User: An arginine stands at the end of a strand on the target, an RNA methyltransferase from unclassified Nitrospira, possibly just one domain of it. A 64-residue minibinder is modelled against that strand.

Target: MDMPQGILAVVRLPKWNEGDILAQARVLGVYGERLQDPTNVGTIIRTAAGLGLSGVWLSSNSVDCFHPKVVRGTAGAILALPVFQGAELSSLSASGCVLYAAVVSSPEACDLRSITGRAPRSIIAVGNESQGLLPASIAAASRTYSIPLVRGIDSLNVATTAAISSYYFSGLPIAR

Starting binder: QPKKDYFILAIKAPKKTQKRIIELLEKNGIEFEIVDNEEEAKEIKKKYSGSDEAFILILDDDDQ

Backbone model:
């Protein structure tokens, strides 16, 4: 009476094979490092699914992707998009993925819009809500980039950064 | 038979949202079975095994 009628379903989890995904000729994914807010993780997964990305990779010290608030934030997309927990950037790099690290503006970071082509296997790396990517992760990246901001704003919410990045990279041609 | 991974999905949401989630599951070839209550869900779970990977997911439109 106090809420809409719901349904209850038993759902069989899809078994995603990380190796098969990373072996494809074209990969575009998001790596989240130390993501602590379930809402951000849910939004990142939902956005990646809607934009047709290959998957989302989460560091071991990120929020559990099956946390109820994460699942709610995905609007069901977690059932359709591969999500891998316990991921390490070094493993993604060893699999042949080129890492594009999102950072706040710095002399070493190029404007996202100056990236006019992407590697066939690309991973967008985004970091902790307060601290961003670890220095070691930035150092391991193939490219670092920022989204230039105005009016004294120096950073965006991580899910917003991931969404802008995912949309931008999904439209890029493959560079040799 | 080998044990199967599954979870229990509870959708407490307007019918429009329920339809969208069902369409998502169907479109992606995800096996699911609608049940009337938690007791039914537990009976289905027992048929396949006492899997530790089963989760109950509640999807609704309300902020919580």
């Amino acid at each position: 009476m106090d809420m809409p009628q719901g349904i209850l379903a038993v759902v069989r989890l899809p078994k995603w094979n990380e190796g098969d995904i990373l072996a494809q000729a074209r990969v575009l994914g998001v790596y989240g490092e130390r993501l602590q807010d379930p809402t951000n993780v849910g939004t990142i997964i939902r956005t990646a699914a809607g934009l047709g990305l290959s998957g989302v990779w989460l560091s071991s010290n990120s929020v559990d992707c099956f946390h109820p608030k994460v699942v709610r934030g995905t609007a069901g997309a977690i059932l359709a998009l591969p999500v891998f927990q316990g991921a390490e950037l070094s493993s993604l790099s060893a699999s042949g993925c080129v890492l594009y690290a999102a950072v706040v503006s710095s002399p070493e970071a190029c404007d996202l819009r100056s990236i006019t082509g992407r590697a066939p296997r690309s991973i967008i790396a985004v970091g902790n809500e307060s601290q961003g990517l670890l220095p070691a992760s930035i150092a391991a990246a193939s490219r670092t980039y920022s989204i230039p901001l105005v009016r004294g704003i120096d950073s965006l919410n991580v899910a917003t950064t991931a969404a802008i990045s995912s949309y931008y990279f999904s439209g890029l041609p493959i560079a040799r | 038979q080998p044990k199967k991974d599954y979870f229990i999905l509870a959708i407490k949401a307007p019918k429009k949202t329920q339809k969208r989630i069902i369409e998502l599951l169907e479109k992606n070839g995800i096996e699911f079975e609608i049940v009337d209550n938690e007791e039914e869900a537990k009976e289905i779970k027992k048929k396949y095994s006492g899997s530790d990977e089963a989760f109950i997911l509640i999807l609704d439109d309300d902020d919580q």

How do they meet?

Expert: Binder strand 1 and the stretch around strand 2 form backbone hydrogen bonds along target I7 to L13, which includes that arginine, R12. Binder helix 1 lies against target L79 and A80. All structures and binding effects here are computed estimates that only experiments could confirm.

User: The first step edits the binder with E33H+I58W. E33 pairs its backbone with target V10, and I58 has no steady contact. Say whether this is predicted to raise binding.

Expert: It is, so this becomes the running best. H33 keeps the backbone bond, and W58 only grazes target R72. Such similar contacts leave the gain unexplained.

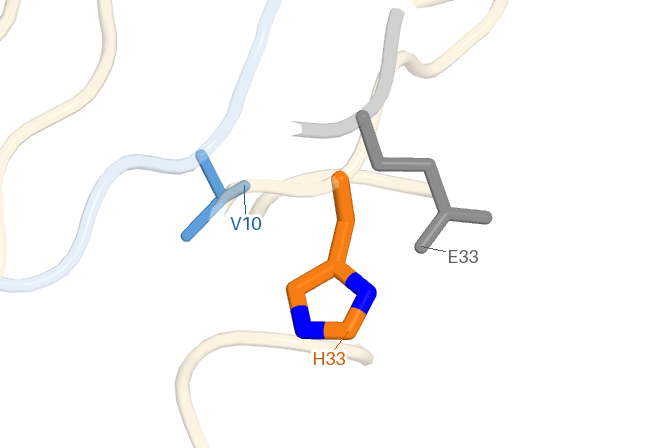
E33H beside target V10, with the old side chain gray, the new one orange and target residues blue. Here and below, any dashes link polar atoms that lie close in one sampled model; some don't hold up in repeat predictions, and the text doesn't count them.

User: Next is L25Y+D60E. L25 packs against target V11 and L79, while D60 has no steady partner. Report the expected outcome relative to the running best.

Expert: Likely impaired, so both edits are dropped. Y25 keeps those contacts and hydrogen-bonds to the backbone of target G76, and E60 brushes target R72. A bulky, polar ring may suit this greasy patch less well than leucine, despite the extra bond.

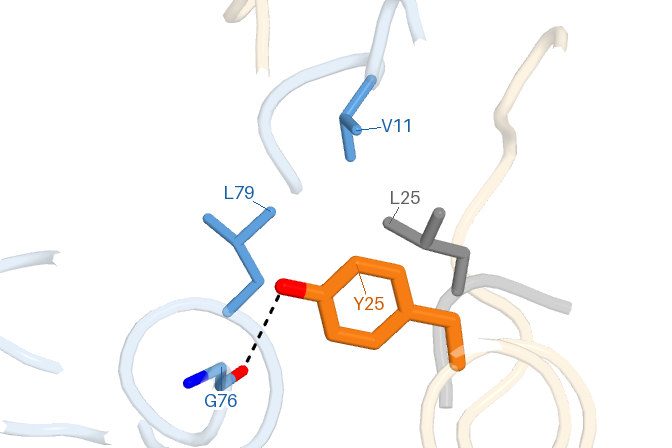
L25Y with target V11, G76 and L79.

User: In F32V+L59V, F32 rests on target V11, and L59 skims target R72 and G76. Can this be regarded as beneficial?

Expert: No, it is predicted to be highly detrimental, and no reliable pose emerges. Both side chains shrink, and losing the phenyl ring could leave a hollow beside target V11.

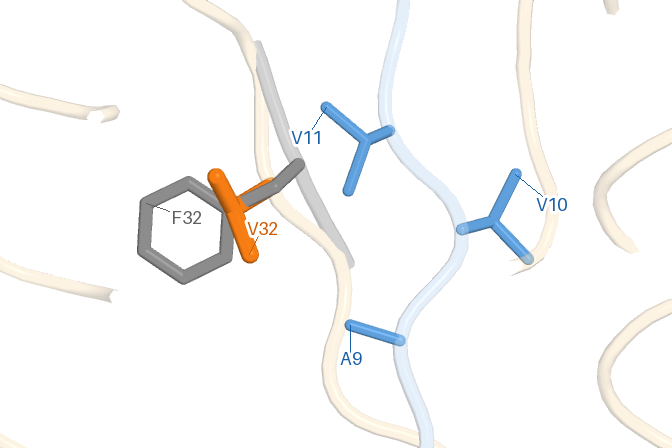
F32V overlaid on the earlier pose, with target A9, V10 and V11.

User: Take L9F+R20Q. L9 pairs with target A9 and packs on target V11, while R20 hydrogen-bonds to the backbone of target A75. Does predicted binding rise?

Expert: It doesn't; it falls. F9 adds contact with target L79, but Q20 loses its bond, and binder Y6, F7 and I8 each lose a packing contact. The ring may disturb the strand's fit, and glutamine may be too short to reach target A75.

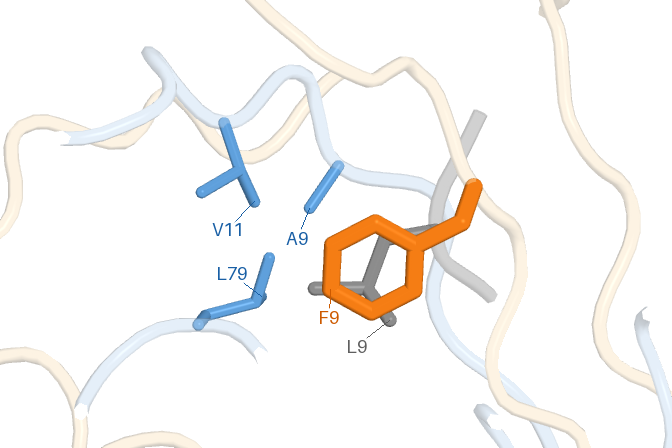
L9F with target A9, V11 and L79.

User: L9V+E31R changes that same leucine, along with E31, which has a backbone bond and a salt bridge to target R12. What is expected?

Expert: Binding is likely much impaired, and the binder cannot be placed with confidence. Arginine would put a positive charge beside target R12, and valine may fill the space at target V11 poorly. Either could be responsible.

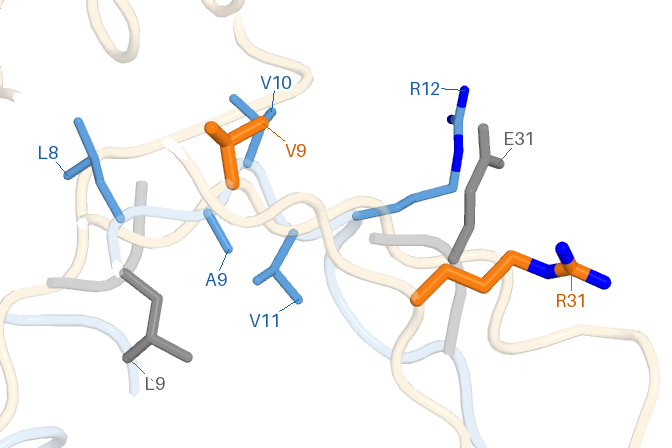
L9V+E31R overlaid on the earlier pose, with target L8 through R12.

User: For K12G+A13L, both old residues lightly touch target Q5, and K12 also grazes target P4. Is this beneficial?

Expert: No, it is modelled as detrimental, with an uncertain pose. Those faint contacts explain little. Glycine might loosen the end of binder strand 1, or leucine might crowd the following loop.

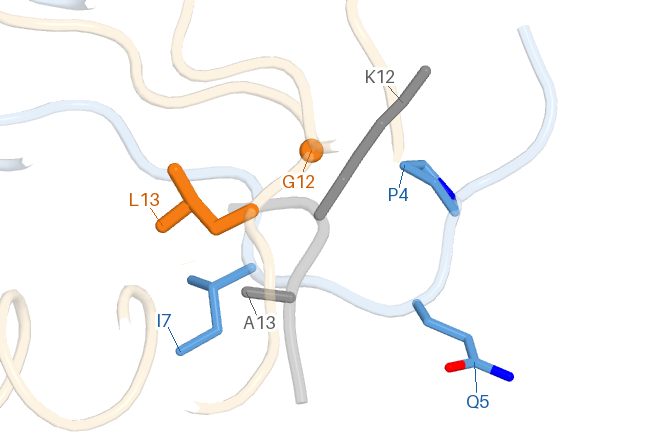
K12G+A13L near target P4, Q5 and I7.

User: Now I22L+D36K+L57A+Q64V. I22 packs on target I7 and L57 on target V71, while D36 and Q64 have no steady contacts. Say whether this raises predicted binding.

Expert: It does, and all four enter the running best. L22 and A57 keep the same partners, V64 packs on target A75, and K36 just reaches target D2. Binder D5 also gains a salt bridge to target R12. A small residue at 57 may let the sheet settle closer, though no edit is tested alone.

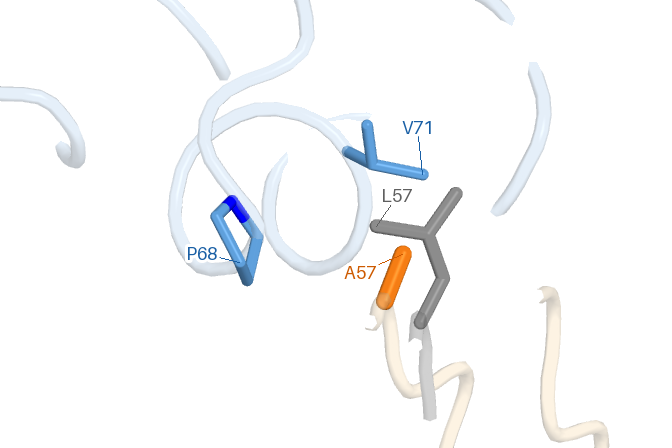
L57A with target P68 and V71.

User: In N28F+A57M, N28 touches target W16 and hydrogen-bonds to the backbone of target L79, and A57 sits on target V71. What is the expected outcome?

Expert: Likely much impaired, with no dependable pose. Phenylalanine cannot make that side-chain hydrogen bond, and methionine may no longer fit where alanine has settled.

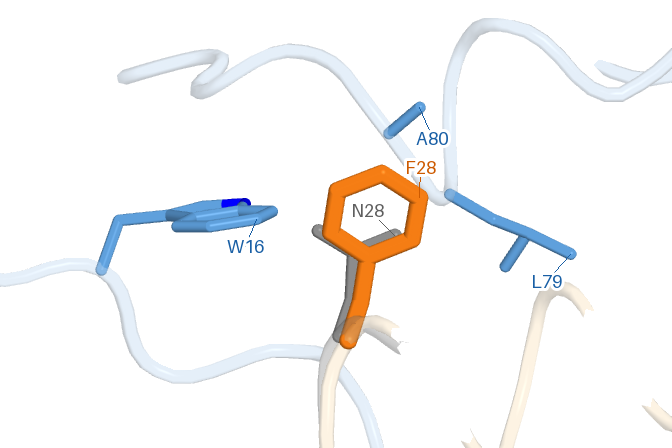
N28F with target W16, L79 and A80.

User: Consider A10G+I11V. A10 grazes target M3, I7 and L8, while I11 pairs with and packs on target I7. Can this be regarded as beneficial?

Expert: Yes, the prediction improves, and both edits carry forward. V11 in the binder keeps both interactions, and G10 still brushes target I7 and L8. Binder F7, I56 and A57 gain contacts with target V71, L8 and P68 respectively, while some packing elsewhere is lost. Trimming the strand may let the binder reseat.

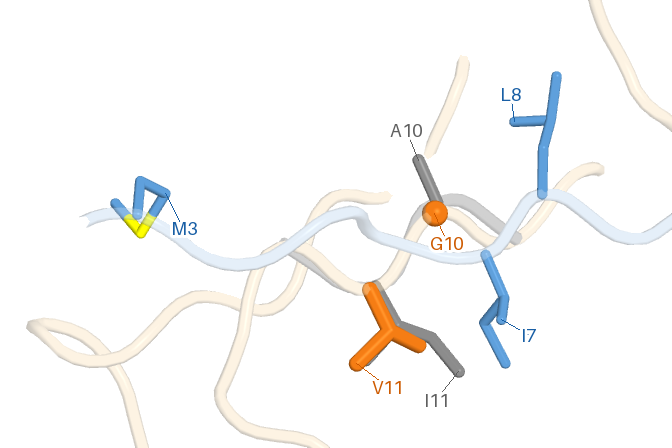
A10G+I11V with target M3, I7 and L8.

User: Then N28Y+Y48F. N28 still meets target W16 and L79, and Y48 packs on target V10 and R12. Does predicted binding rise?

Expert: It doesn't; it is about flat, and the running best stands. Y28 packs on target W16 and A80 without the hydrogen bond, and F48 keeps its partners. Since a ring can fit at 28, A57M becomes the likelier culprit in the earlier pairing.

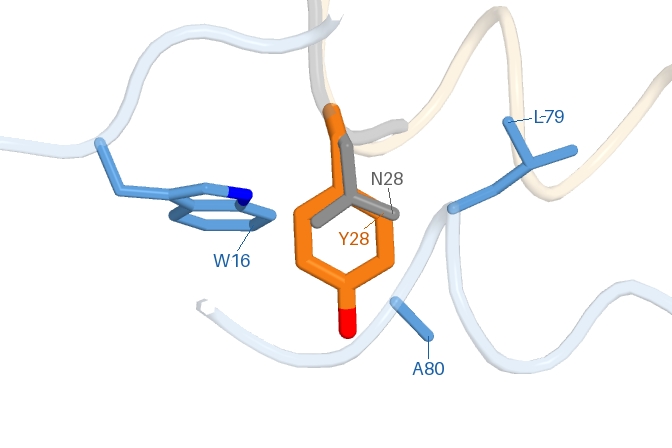
N28Y with target W16, L79 and A80.

User: With L9I+I21E, L9 still meets target A9 and V11, and I21 skims target A75, G76 and L79. Report the expected outcome.

Expert: Likely much impaired, without a trustworthy pose. Glutamate would bring charge to a nonpolar patch. Phenylalanine, valine and isoleucine at 9 have each appeared in a poorer design, suggesting that leucine's shape matters, though each came with another edit.

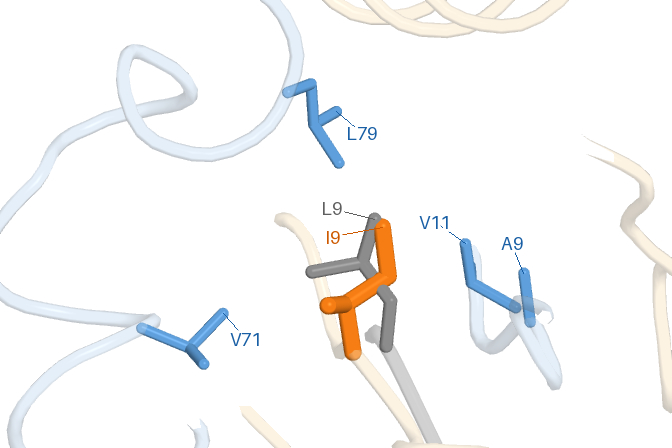
L9I with target A9, V11, V71 and L79.

User: In A13D+E38N, A13 lightly touches target Q5, and E38 does the same to target L8. Is this beneficial?

Expert: No, it is predicted to be strongly detrimental. Yet D13 packs on target Q5, and N38 gains packing and a backbone bond with target M1. These contacts don't account for the drop, and added contacts need not mean a better design.

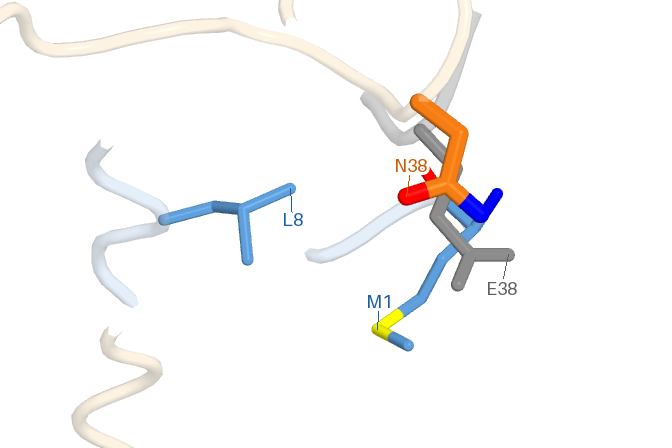
E38N with target M1 and L8.

User: Next, Y6R+E38H. Y6 packs on target V10, and E38 grazes target L8. Say whether this raises predicted binding.

Expert: It doesn't; it lowers it sharply. H38 remains marginal, while R6 keeps target V10 but brings its charge close to target R12. Binder F7 and Y48 also lose packing. Repulsion between the arginines is a plausible cause.

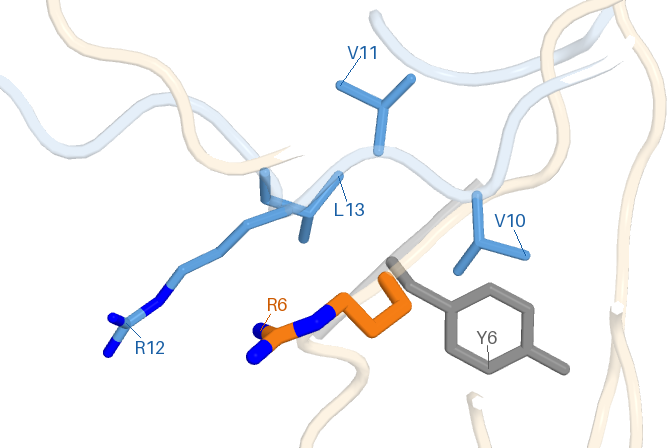
Y6R with target V10, V11, R12 and L13.

User: Y6R+D63E replaces the same tyrosine on target V10. D63 forms a salt bridge with target R72 and a backbone hydrogen bond to target R46. What is expected?

Expert: Again, likely much impaired. E63 keeps the salt bridge but loses the bond to target R46, and R6 once more sits near target R12. Two large drops with different companions strengthen the case against arginine at 6.

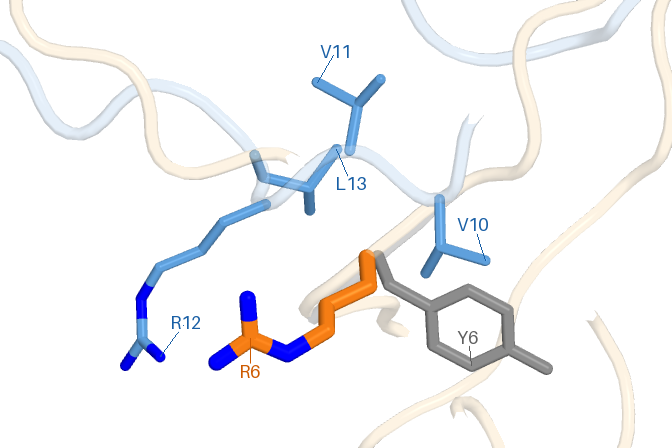
Y6R beside target V10 through L13.

User: For K45F+L59I, K45 has no steady contact, and L59 packs on target R72 and A75. Can this be regarded as beneficial?

Expert: Yes, it is computed to be beneficial and becomes the running best. F45 packs on target V10, apparently taking over from binder Y48, and I59 keeps target A75. Binder Y6 extends to target V11 and R12, although binder D5 loses its salt bridge. Covering an exposed valine with a nonpolar ring may help, but the credit cannot be divided.

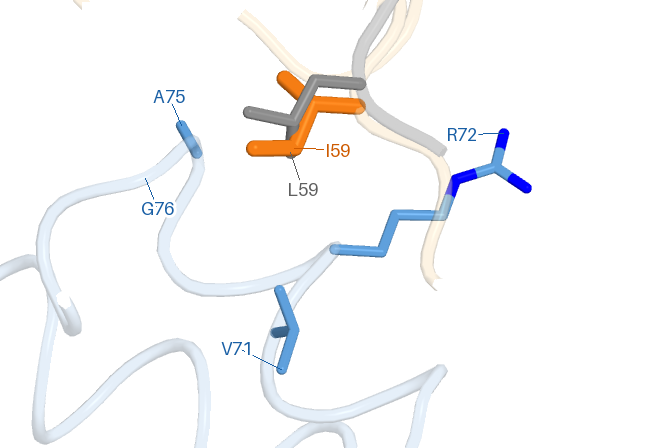
L59I with target V71, R72, A75 and G76.

User: Take D5V+Y6T+L24G+D60S. D5 pairs with target L13, Y6 covers target V10 through R12, L24 skims target G76, L79 and A80, and D60 now has a salt bridge to target R72. Does predicted binding rise?

Expert: It doesn't; it falls steeply, and the pose becomes uncertain. The edits remove an aromatic contact and a charge pair, and glycine may weaken binder helix 1. Any of these could contribute.

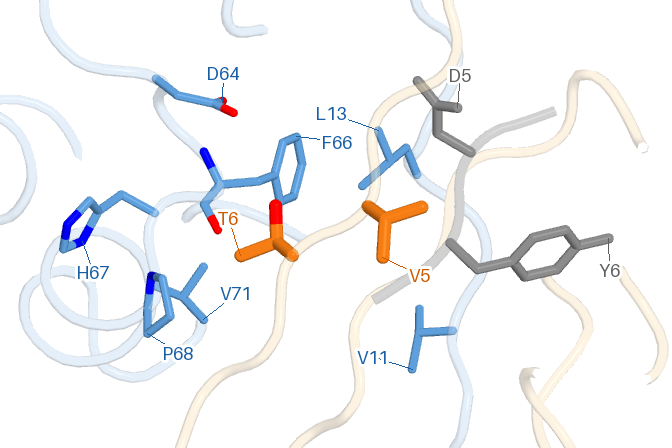
D5V+Y6T overlaid on the earlier pose, with target residues including V11, L13 and F66.

User: In F7Y+R20Q, F7 pairs with target V11 and packs on target V11, L13 and F66, while R20 bonds to the backbone of target A75. Report the expected outcome.

Expert: Likely much impaired. Y7 keeps those contacts, but its hydroxyl may be unwelcome among nonpolar neighbors. Q20 again loses its bond, as in the other poorer design containing it, so either edit may be at fault.

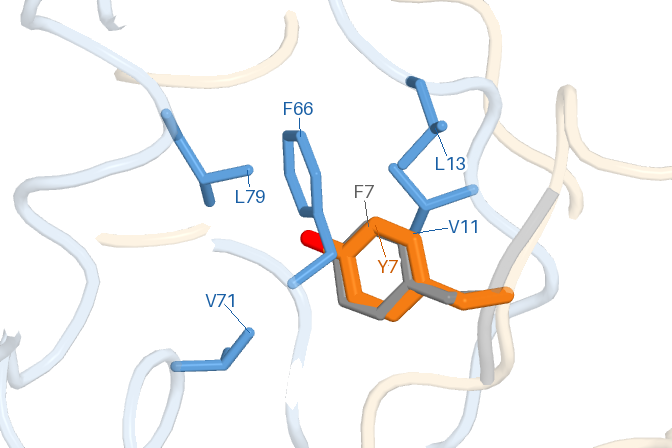
F7Y with target V11, L13, F66, V71 and L79.

User: Which design is best overall?

Expert: The one carrying A10G+I11V+I22L+E33H+D36K+K45F+L57A+I58W+L59I+Q64V. It is predicted to be far better than the start, with a confidently modelled interface.

Final binder: QPKKDYFILGVKAPKKTQKRILELLEKNGIEFHIVKNEEEAKEIFKKYSGSDEAFIAWIDDDDV

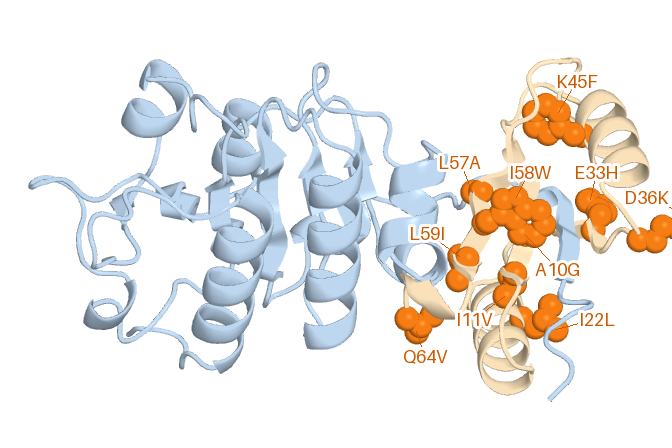
The final complex, with the target pale blue, the binder pale orange and side chains that differ from the start as orange spheres.

User: What does this target want from a binder?

Expert: The predictions favor backbone pairing along target I7 to L13, through binder positions 5, 7, 9, 11, 31, 33 and 35. Around it they favor nonpolar cover: binder F7, L9, L25 and F32 on target V11, and binder Y6, I44 and F45 on target V10. Small residues do well at binder 10, 11 and 57.

At the edges, they favor acids facing arginines, with binder E31 at target R12 and binder D60 and D63 at target R72. They also favor keeping binder R20, which reaches the backbone of target A75. Binder 28 accepts asparagine or tyrosine.

They disfavor positive charge at binder 6 or 31, polar additions at 7, 21 or 25, enlarging 13, shrinking 32 and replacing leucine at 9. Because every step combines edits, each of these preferences remains an inference.